The binder covered a basic surface of the Ribonuclease P protein component from the Patescibacteria group, running from the loop at the target's amino terminus, across a partly hydrophobic patch of helix and strand, to an arginine-rich helix. It was a 70-residue minibinder that met this surface with its first and second helices.

Target sequence: MLPRANRLVKESEFKQVAQKARPLHSQFLILKKIPFHDNPTVFGLVISAKVSKKAVVRNQIRRRLRAILRSGLPNIASGFKVMLVVKNAMIGRNFKEIESDLNGLLKKSNLL

Starting binder sequence: SEEEENVMAEYYSERVFAALEKARGGTETEEELDDEADALASRFLSIYVTQGPEEASRAFKEEVAAIEAE

Here is the predicted structure of the unmutated complex.
Amino acid sequence: MLPRANRLVKESEFKQVAQKARPLHSQFLILKKIPFHDNPTVFGLVISAKVSKKAVVRNQIRRRLRAILRSGLPNIASGFKVMLVVKNAMIGRNFKEIESDLNGLLKKSNLL
Amino acid sequence: SEEEENVMAEYYSERVFAALEKARGGTETEEELDDEADALASRFLSIYVTQGPEEASRAFKEEVAAIEAE
């Protein structure tokens, strides 16, 4: 799990990022971010039931994304609220594929 | 909208997970807490779709309060 300081938790923050941020795409993910000046970067992970109806599958994806983000935290820029939206293309991908895709997206968004 | 529904479901899941982690983190694993939070969030999303956002919020707040009272 991500440290509590790096979790997007408030309803208003989820809505704010969803409504205001311009999307950036990778093969497996959509990234939305807005400024959160003078704060650590916080993350929210959105996985629709349309991606998978199986809770176990959605939660495995959450844990993998959290693990990649947690290991990358020392190098991730502070001061953002970030939402990652999972695309259908994520289904069936292995950890290395997900890691490469997420890290590439973070670099493209200037978070790495 | 469909995006709004998915965003709200994730908010429900994260907030429920935080409450469960505080109440049960000493006895349940992260995996068990994830599964419980997802199940509850799925129930609130169903209420959201069939009965609207206000009724989903009411059910969500009642459940969080019950978990926090453990």

All structures and changes in binding described here were computed, and none was checked by experiment. Each variant was made from, and compared with, the best design so far, called the baseline.

## Variant 1: position 11

Mutating Tyr11 to His in the binder's first helix gave a far poorer predicted binder. The tyrosine had rested against target Val9, Lys10, Glu11 and Phe14. A smaller, more polar ring may have covered this patch less well, but the variant could not be placed reliably on the target, leaving the cause uncertain.

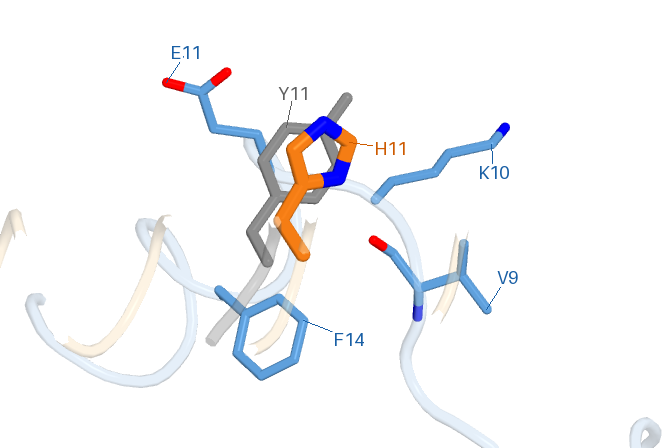
Binder Tyr11 to His, with the old side chain in gray, the new one in orange, and target Val9, Lys10, Glu11 and Phe14 in blue. These views use one predicted model apiece and draw its polar contacts as dashes; the description keeps to bonds found in a majority of the models.

## Variant 2: positions 17 and 34

Phe17 to Tyr and Asp34 to Asn together made the modelled interaction much weaker. In the first helix, Phe17 had touched target Met1; in the second, Asp34 had formed salt bridges with target Arg63 and Arg66 and a backbone hydrogen bond to Asn59. No dependable complex emerged. Loss of the negative charge was a plausible cause, although the added hydroxyl could also have contributed.

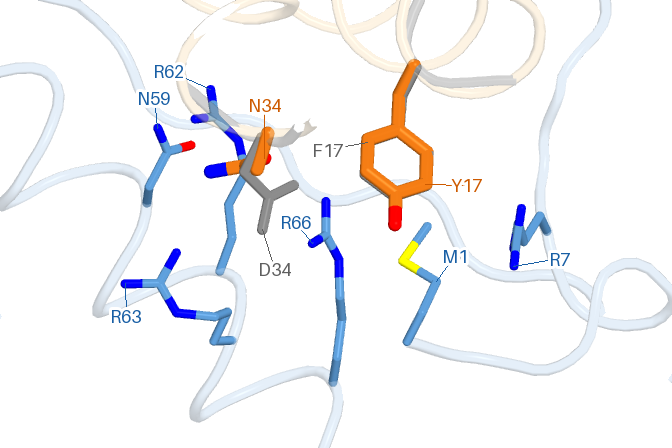
Binder Phe17 to Tyr and Asp34 to Asn, laid onto the earlier design's pose near target Met1, Asn59, Arg63 and Arg66.

## Variant 3: position 35

Asp35 to Val, in the second helix, was predicted to be strongly deleterious. The aspartate had hydrogen-bonded to target Asn59, which a valine side chain cannot do, and the variant had no well-defined binding position.

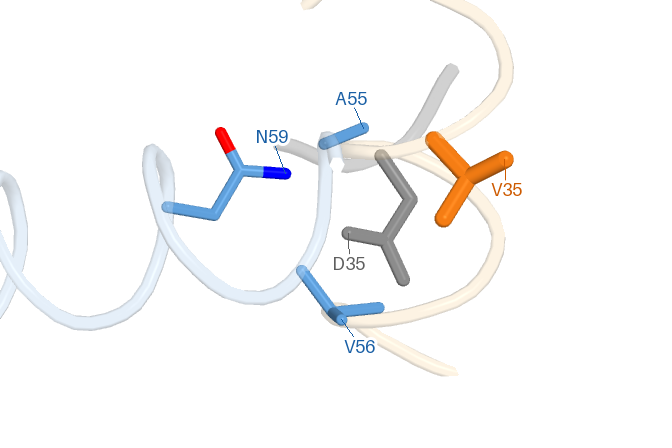
Binder Asp35 to Val beside target Ala55, Val56 and Asn59.

## Variant 4: position 35

Changing Asp35 to Met also came out far behind in the prediction, again without a reliable placement. Methionine suits a helix better than valine does, so poor helix formation was unlikely to explain both results. More probably, this design tolerated a hydrophobic group poorly in place of an acid beside target Asn59.

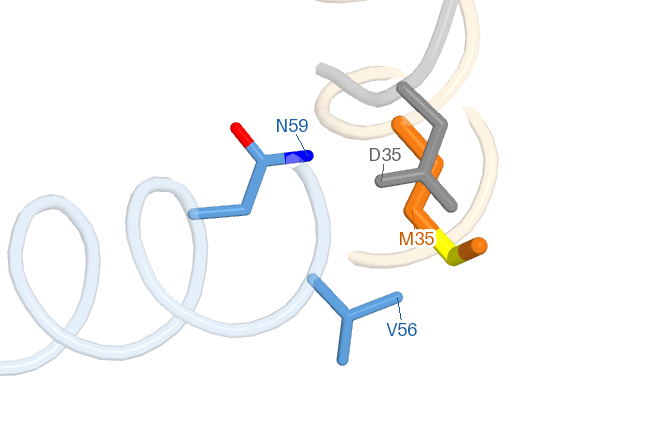
Binder Asp35 to Met beside target Val56 and Asn59.

## Variant 5: position 10

The predicted effect of Glu10 to Asp, in the first helix, was strongly negative. Glutamate had lain against target Phe14, Leu45 and Val46 while forming a salt bridge with Arg62. Aspartate kept the charge but was one methylene shorter, suggesting that reach mattered, although the resulting complex was too uncertain to inspect.

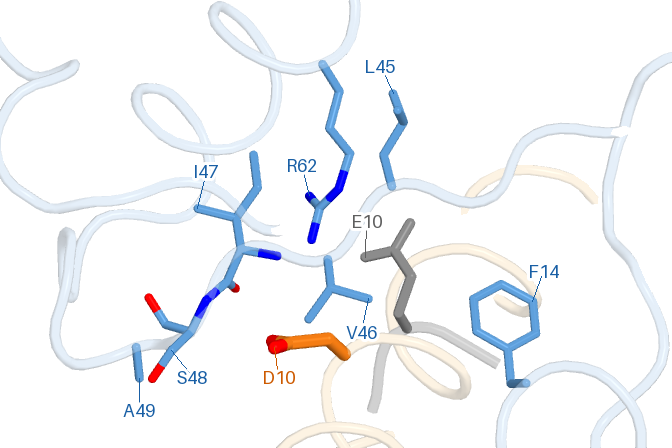
Binder Glu10 to Asp among target Phe14, Leu45, Val46 and Arg62.

## Variant 6: position 21

With Glu21 to Leu, the modelled interaction became far weaker. This first-helix glutamate had paired with Arg7 in the target's amino-terminal loop. Leucine offered no charge to the arginine, and no convincing bound arrangement was found.

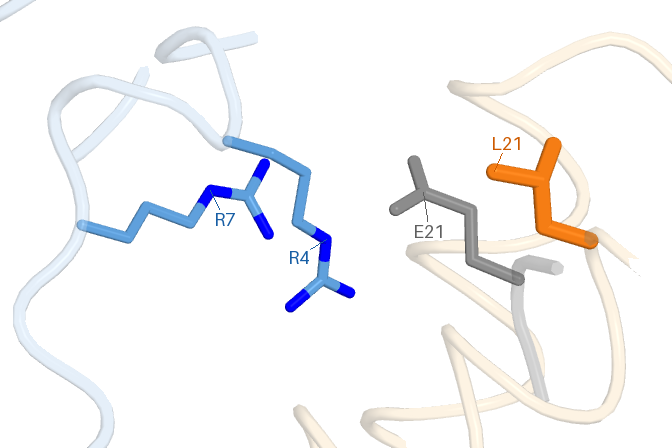
Binder Glu21 to Leu near target Arg4 and Arg7.

## Variant 7: position 21

Glu21 to Ile likewise produced a much poorer predicted binder with no settled position on the target. Similar results from differently shaped hydrophobic residues pointed to the missing salt bridge with target Arg7. The starting design remained the baseline.

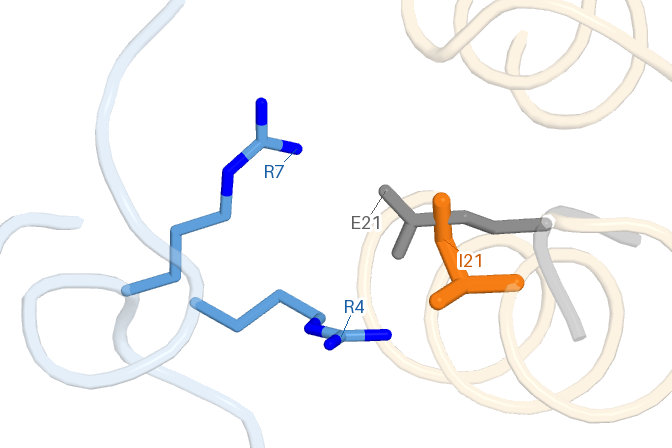
Binder Glu21 to Ile near target Arg4 and Arg7.

## Variant 8: position 18

Ala18 to Asp, in the first helix, came out far ahead in the prediction. Alanine had made no lasting contact, whereas aspartate formed a salt bridge with target Arg4. Binder Lys22 also came to lie against that arginine despite their like charges. The new acid appeared to help secure the target's basic loop, and this variant became the baseline.

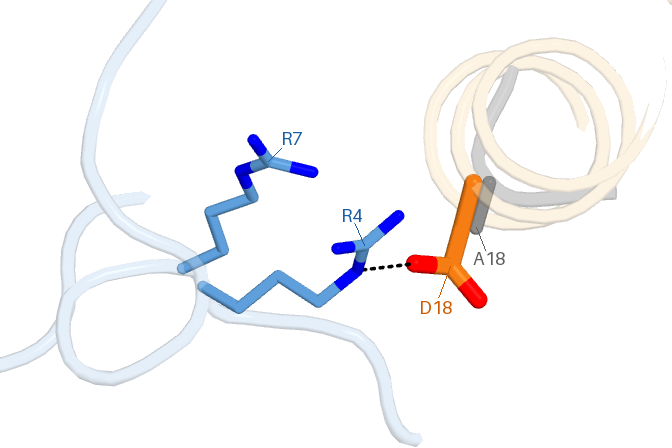
Binder Ala18 to Asp near target Arg4 and Arg7.

## Variant 9: position 34

Lengthening Asp34 to Glu was predicted to be highly deleterious. Glutamate retained the salt bridges with target Arg63 and Arg66 but lost the packing and backbone hydrogen bond at Asn59. Binder Glu30 also lost contact with those arginines. New salt bridges from binder Glu31 and Asp35 to Arg63, and packing of binder Phe17 against target Arg7, did not compensate. The acidic cluster evidently depended on geometry as well as charge.

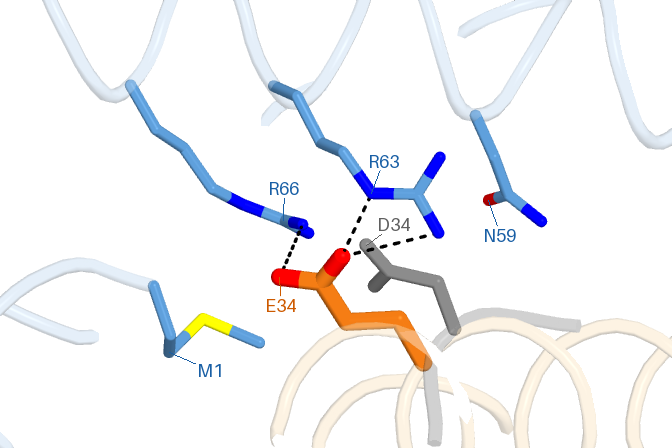
Binder Asp34 to Glu with target Met1, Asn59, Arg63 and Arg66.

## Variant 10: positions 6 and 35

The combination of Asn6 to Ser and Asp35 to Gly was predicted to be roughly neutral and was not kept. Serine preserved the first helix's contact with target Ser48, while glycine only grazed target Asn59. The hydrogen bond from Asp35 therefore seemed dispensable here. The earlier losses with valine and methionine may have reflected their hydrophobic bulk, or a less tolerant baseline lacking Asp18.

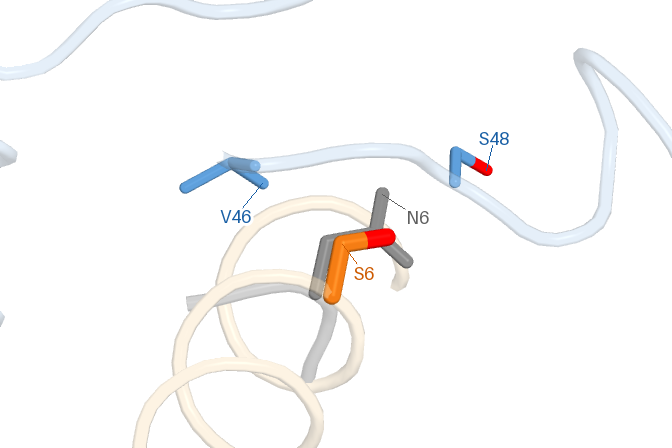
Binder Asn6 to Ser beside target Val46 and Ser48.

## Variant 11: position 13

Mutating Ser13 to Arg in the first helix made the modelled interaction stronger. Serine had no persistent partner, whereas arginine lay against target Arg62. It also brought positive charge close to Arg62 and Arg66, and binder Glu14 lost its salt bridge with the latter. Added packing may have outweighed these costs, but the contacts did not clearly explain the gain. Arg13 joined Asp18 in the baseline.

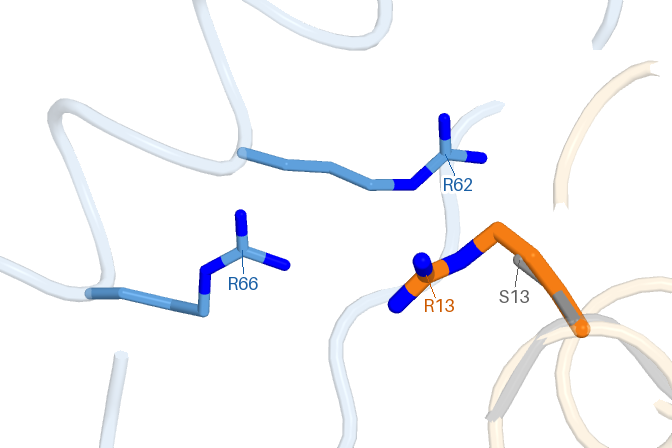
Binder Ser13 to Arg beside target Arg62 and Arg66.

## Variant 12: position 11

Tyr11 to His, repeated on this baseline, had essentially no predicted effect. Histidine stayed against target Lys10, Glu11 and Phe14 and hydrogen-bonded to the backbone of Val9 and Glu11. Binder Val7, Glu14 and Glu21 gained contacts with target Lys15, Val9 and Met1, respectively. The mutation was not retained, but the contrast with variant 1 showed how much an outcome could depend on the surrounding sequence.

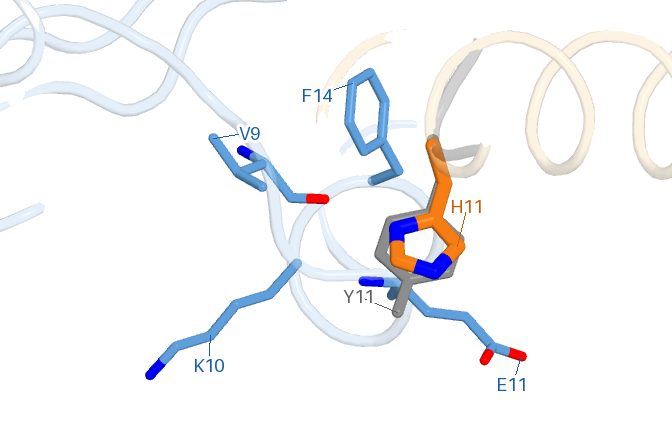
Binder Tyr11 to His with target Val9, Lys10, Glu11 and Phe14.

## Variant 13: positions 14 and 34

Pairing Glu14 to Phe with Asp34 to Tyr yielded a far poorer predicted binder. The new first-helix phenylalanine kept contact with the target's own Phe14 and reached its Met1 and Gly44. Tyrosine touched and hydrogen-bonded to target Arg66, but gave up the aspartate's salt bridges and its hold on Asn59. Binder Glu30 again parted from target Arg63 and Arg66. The resemblance to variant 9 implicated position 34, without isolating it.

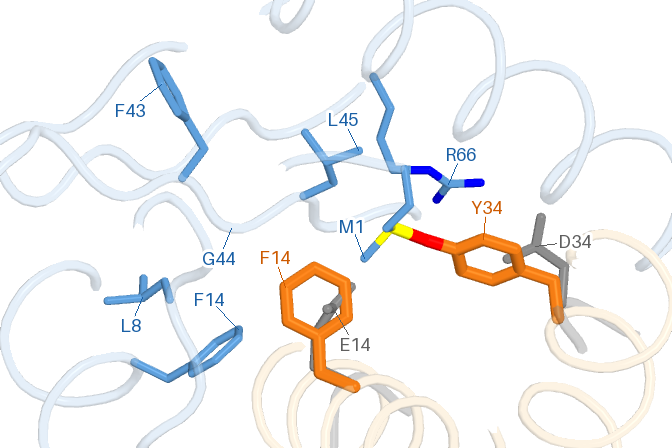
Binder Glu14 to Phe and Asp34 to Tyr near target Met1, Phe14, Gly44 and Arg66.

## Variant 14: positions 3 and 21

Glu3 to Leu and Glu21 to Arg, at opposite ends of the first helix, had a large negative predicted effect. Leucine lost the salt bridge to target Lys32. Arginine replaced salt bridges to target Arg4 and Arg7 with a like charge near Arg7, and binder Glu30 lost its hydrogen bond to the backbone of target Met1. Although binder Glu14 now paired with target Arg7 and Arg66, the poorer charge match probably dominated.

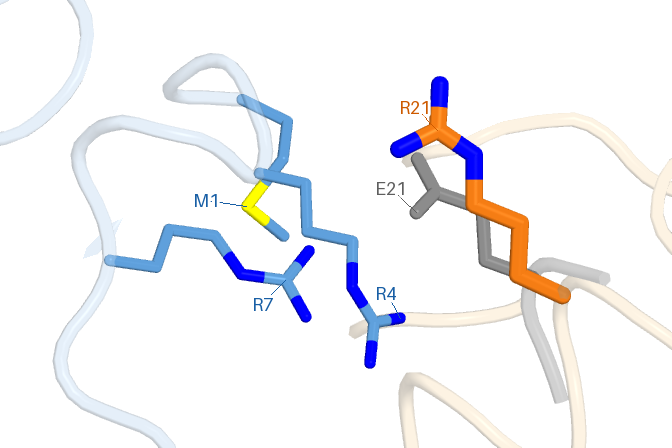
Binder Glu21 to Arg near target Met1, Arg4 and Arg7.

## Variant 15: position 48

Tyr48 to Leu, in the second helix, left the modelled interaction about as strong as before. Neither side chain made sustained contact with the target, consistent with a position outside the interface. The baseline kept its tyrosine.

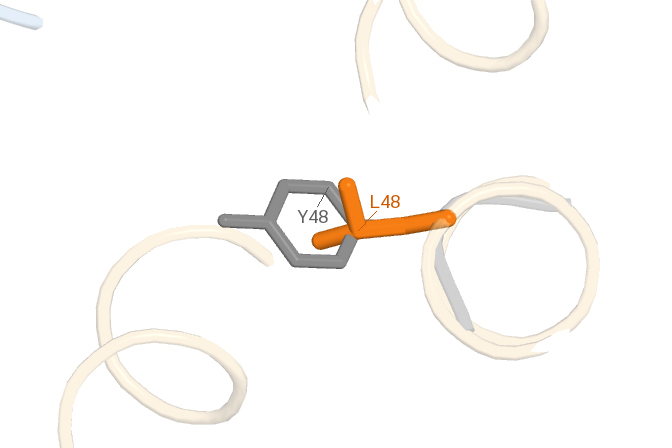
Binder Tyr48 to Leu, with no target residue close enough to be drawn.

## Variant 16: positions 11 and 38

Combining Tyr11 to His with Asp38 to Ser was predicted to be beneficial. Histidine again hydrogen-bonded to the backbone of target Val9 and Glu11, and binder Glu14 gained contact with Val9. In the second helix, Ser38 exchanged salt bridges with target Arg58 and Arg62 for a hydrogen bond to Asn59, while binder Asp35 lost its own bond to that residue.

Because histidine alone had been neutral on the same baseline, the gain appeared to require serine, either by itself or together with histidine. A small polar group may have fitted this site better than another acid. Both mutations entered the baseline.

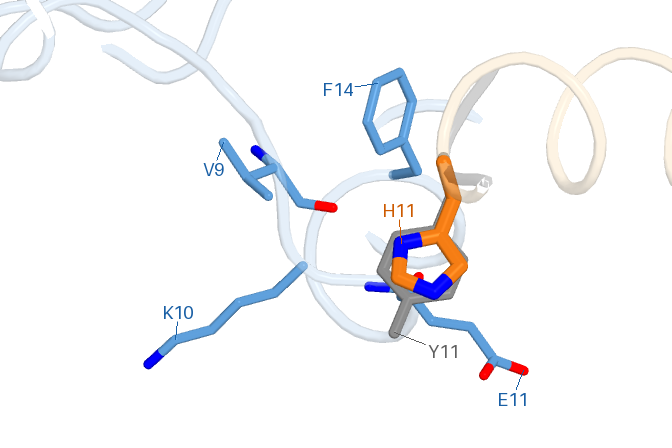
Binder Tyr11 to His against target Val9, Lys10, Glu11 and Phe14.

## Variant 17: position 18

Reverting Asp18 to Ala came out about level in the prediction. The salt bridge with target Arg4 disappeared, but so did the close approach of like charges between that arginine and binder Lys22. These changes may have offset each other, or the later mutations may have made the once valuable aspartate less necessary. Asp18 stayed in the baseline.

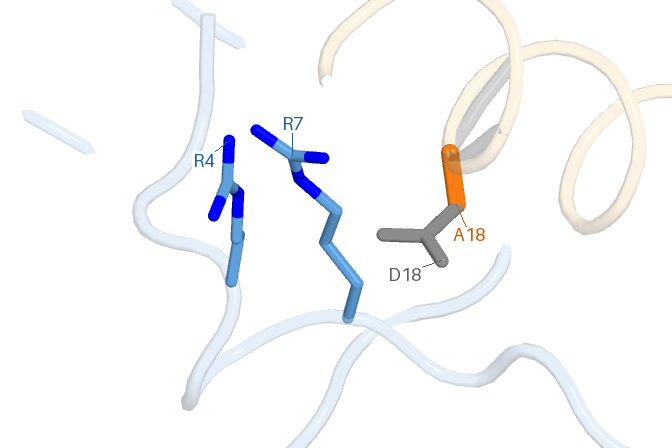
Binder Asp18 to Ala near target Arg4 and Arg7.

## Variant 18: positions 10 and 11

With Glu10 to Val and His11 to Val, the modelled interaction grew much weaker. Both valines still touched target Phe14, but the salt bridge to Arg62 and the hydrogen bonds to the target backbone at Ile47, Val9 and Glu11 were gone. Binder Glu3 and Asn6 also lost target Lys32 and Ser48. New links from binder Arg13 to target Asn59 and binder Asp18 to target Arg7 did not make up the difference. Short hydrophobic groups seemed unable to replace this polar pair, though the two mutations could not be judged separately.

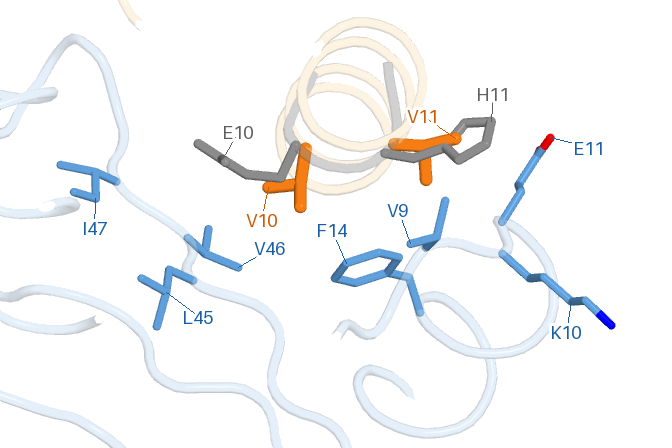
Binder Glu10 to Val and His11 to Val among target Val9, Glu11, Phe14, Val46 and Ile47.

## The resulting design

Variant 16 was the best design overall and a far better predicted binder than the start. It carried Tyr11 to His, Ser13 to Arg, Ala18 to Asp and Asp38 to Ser, and its interface was modelled with confidence.

Final binder sequence: SEEEENVMAEHYRERVFDALEKARGGTETEEELDDEASALASRFLSIYVTQGPEEASRAFKEEVAAIEAE

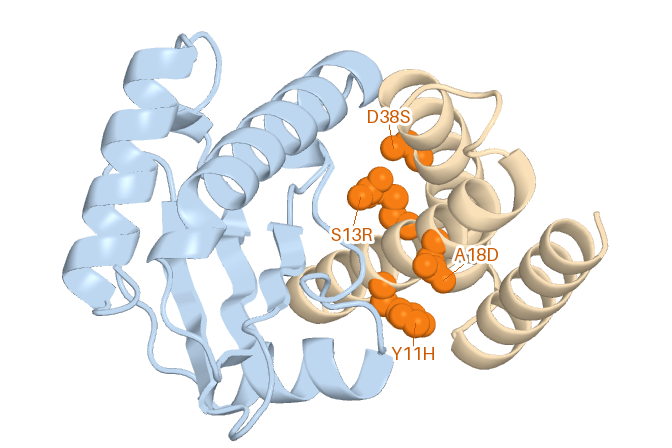
The whole final complex, with the target in pale blue, the binder in pale orange and the side chains that differ from the start as orange spheres.

The predictions favored acids of the appropriate length facing the target's arginines. Binder Glu10 reached across target Phe14, Leu45 and Val46 to Arg62, binder Glu21 paired with Arg4 and Arg7, and the shorter Asp34 engaged Asn59, Arg63 and Arg66 with support from binder Glu30. An aspartate at binder position 18 helped greatly at first but was later dispensable. Around these acids, the predictions favored arginine at position 13 and a ring at position 11, where histidine did best in the company of a small, polar serine at 38.

The changes to avoid, by the same predictions, were shortening Glu10, lengthening Asp34, and placing bulky hydrophobic residues at binder positions 21 or 35. Paired mutations that removed the charge at 34, reversed it at 21, or put valines at 10 and 11 were also strongly disfavored. On this basic surface, predicted binding depended more on where each acid sat and how far it reached than on the binder's total negative charge.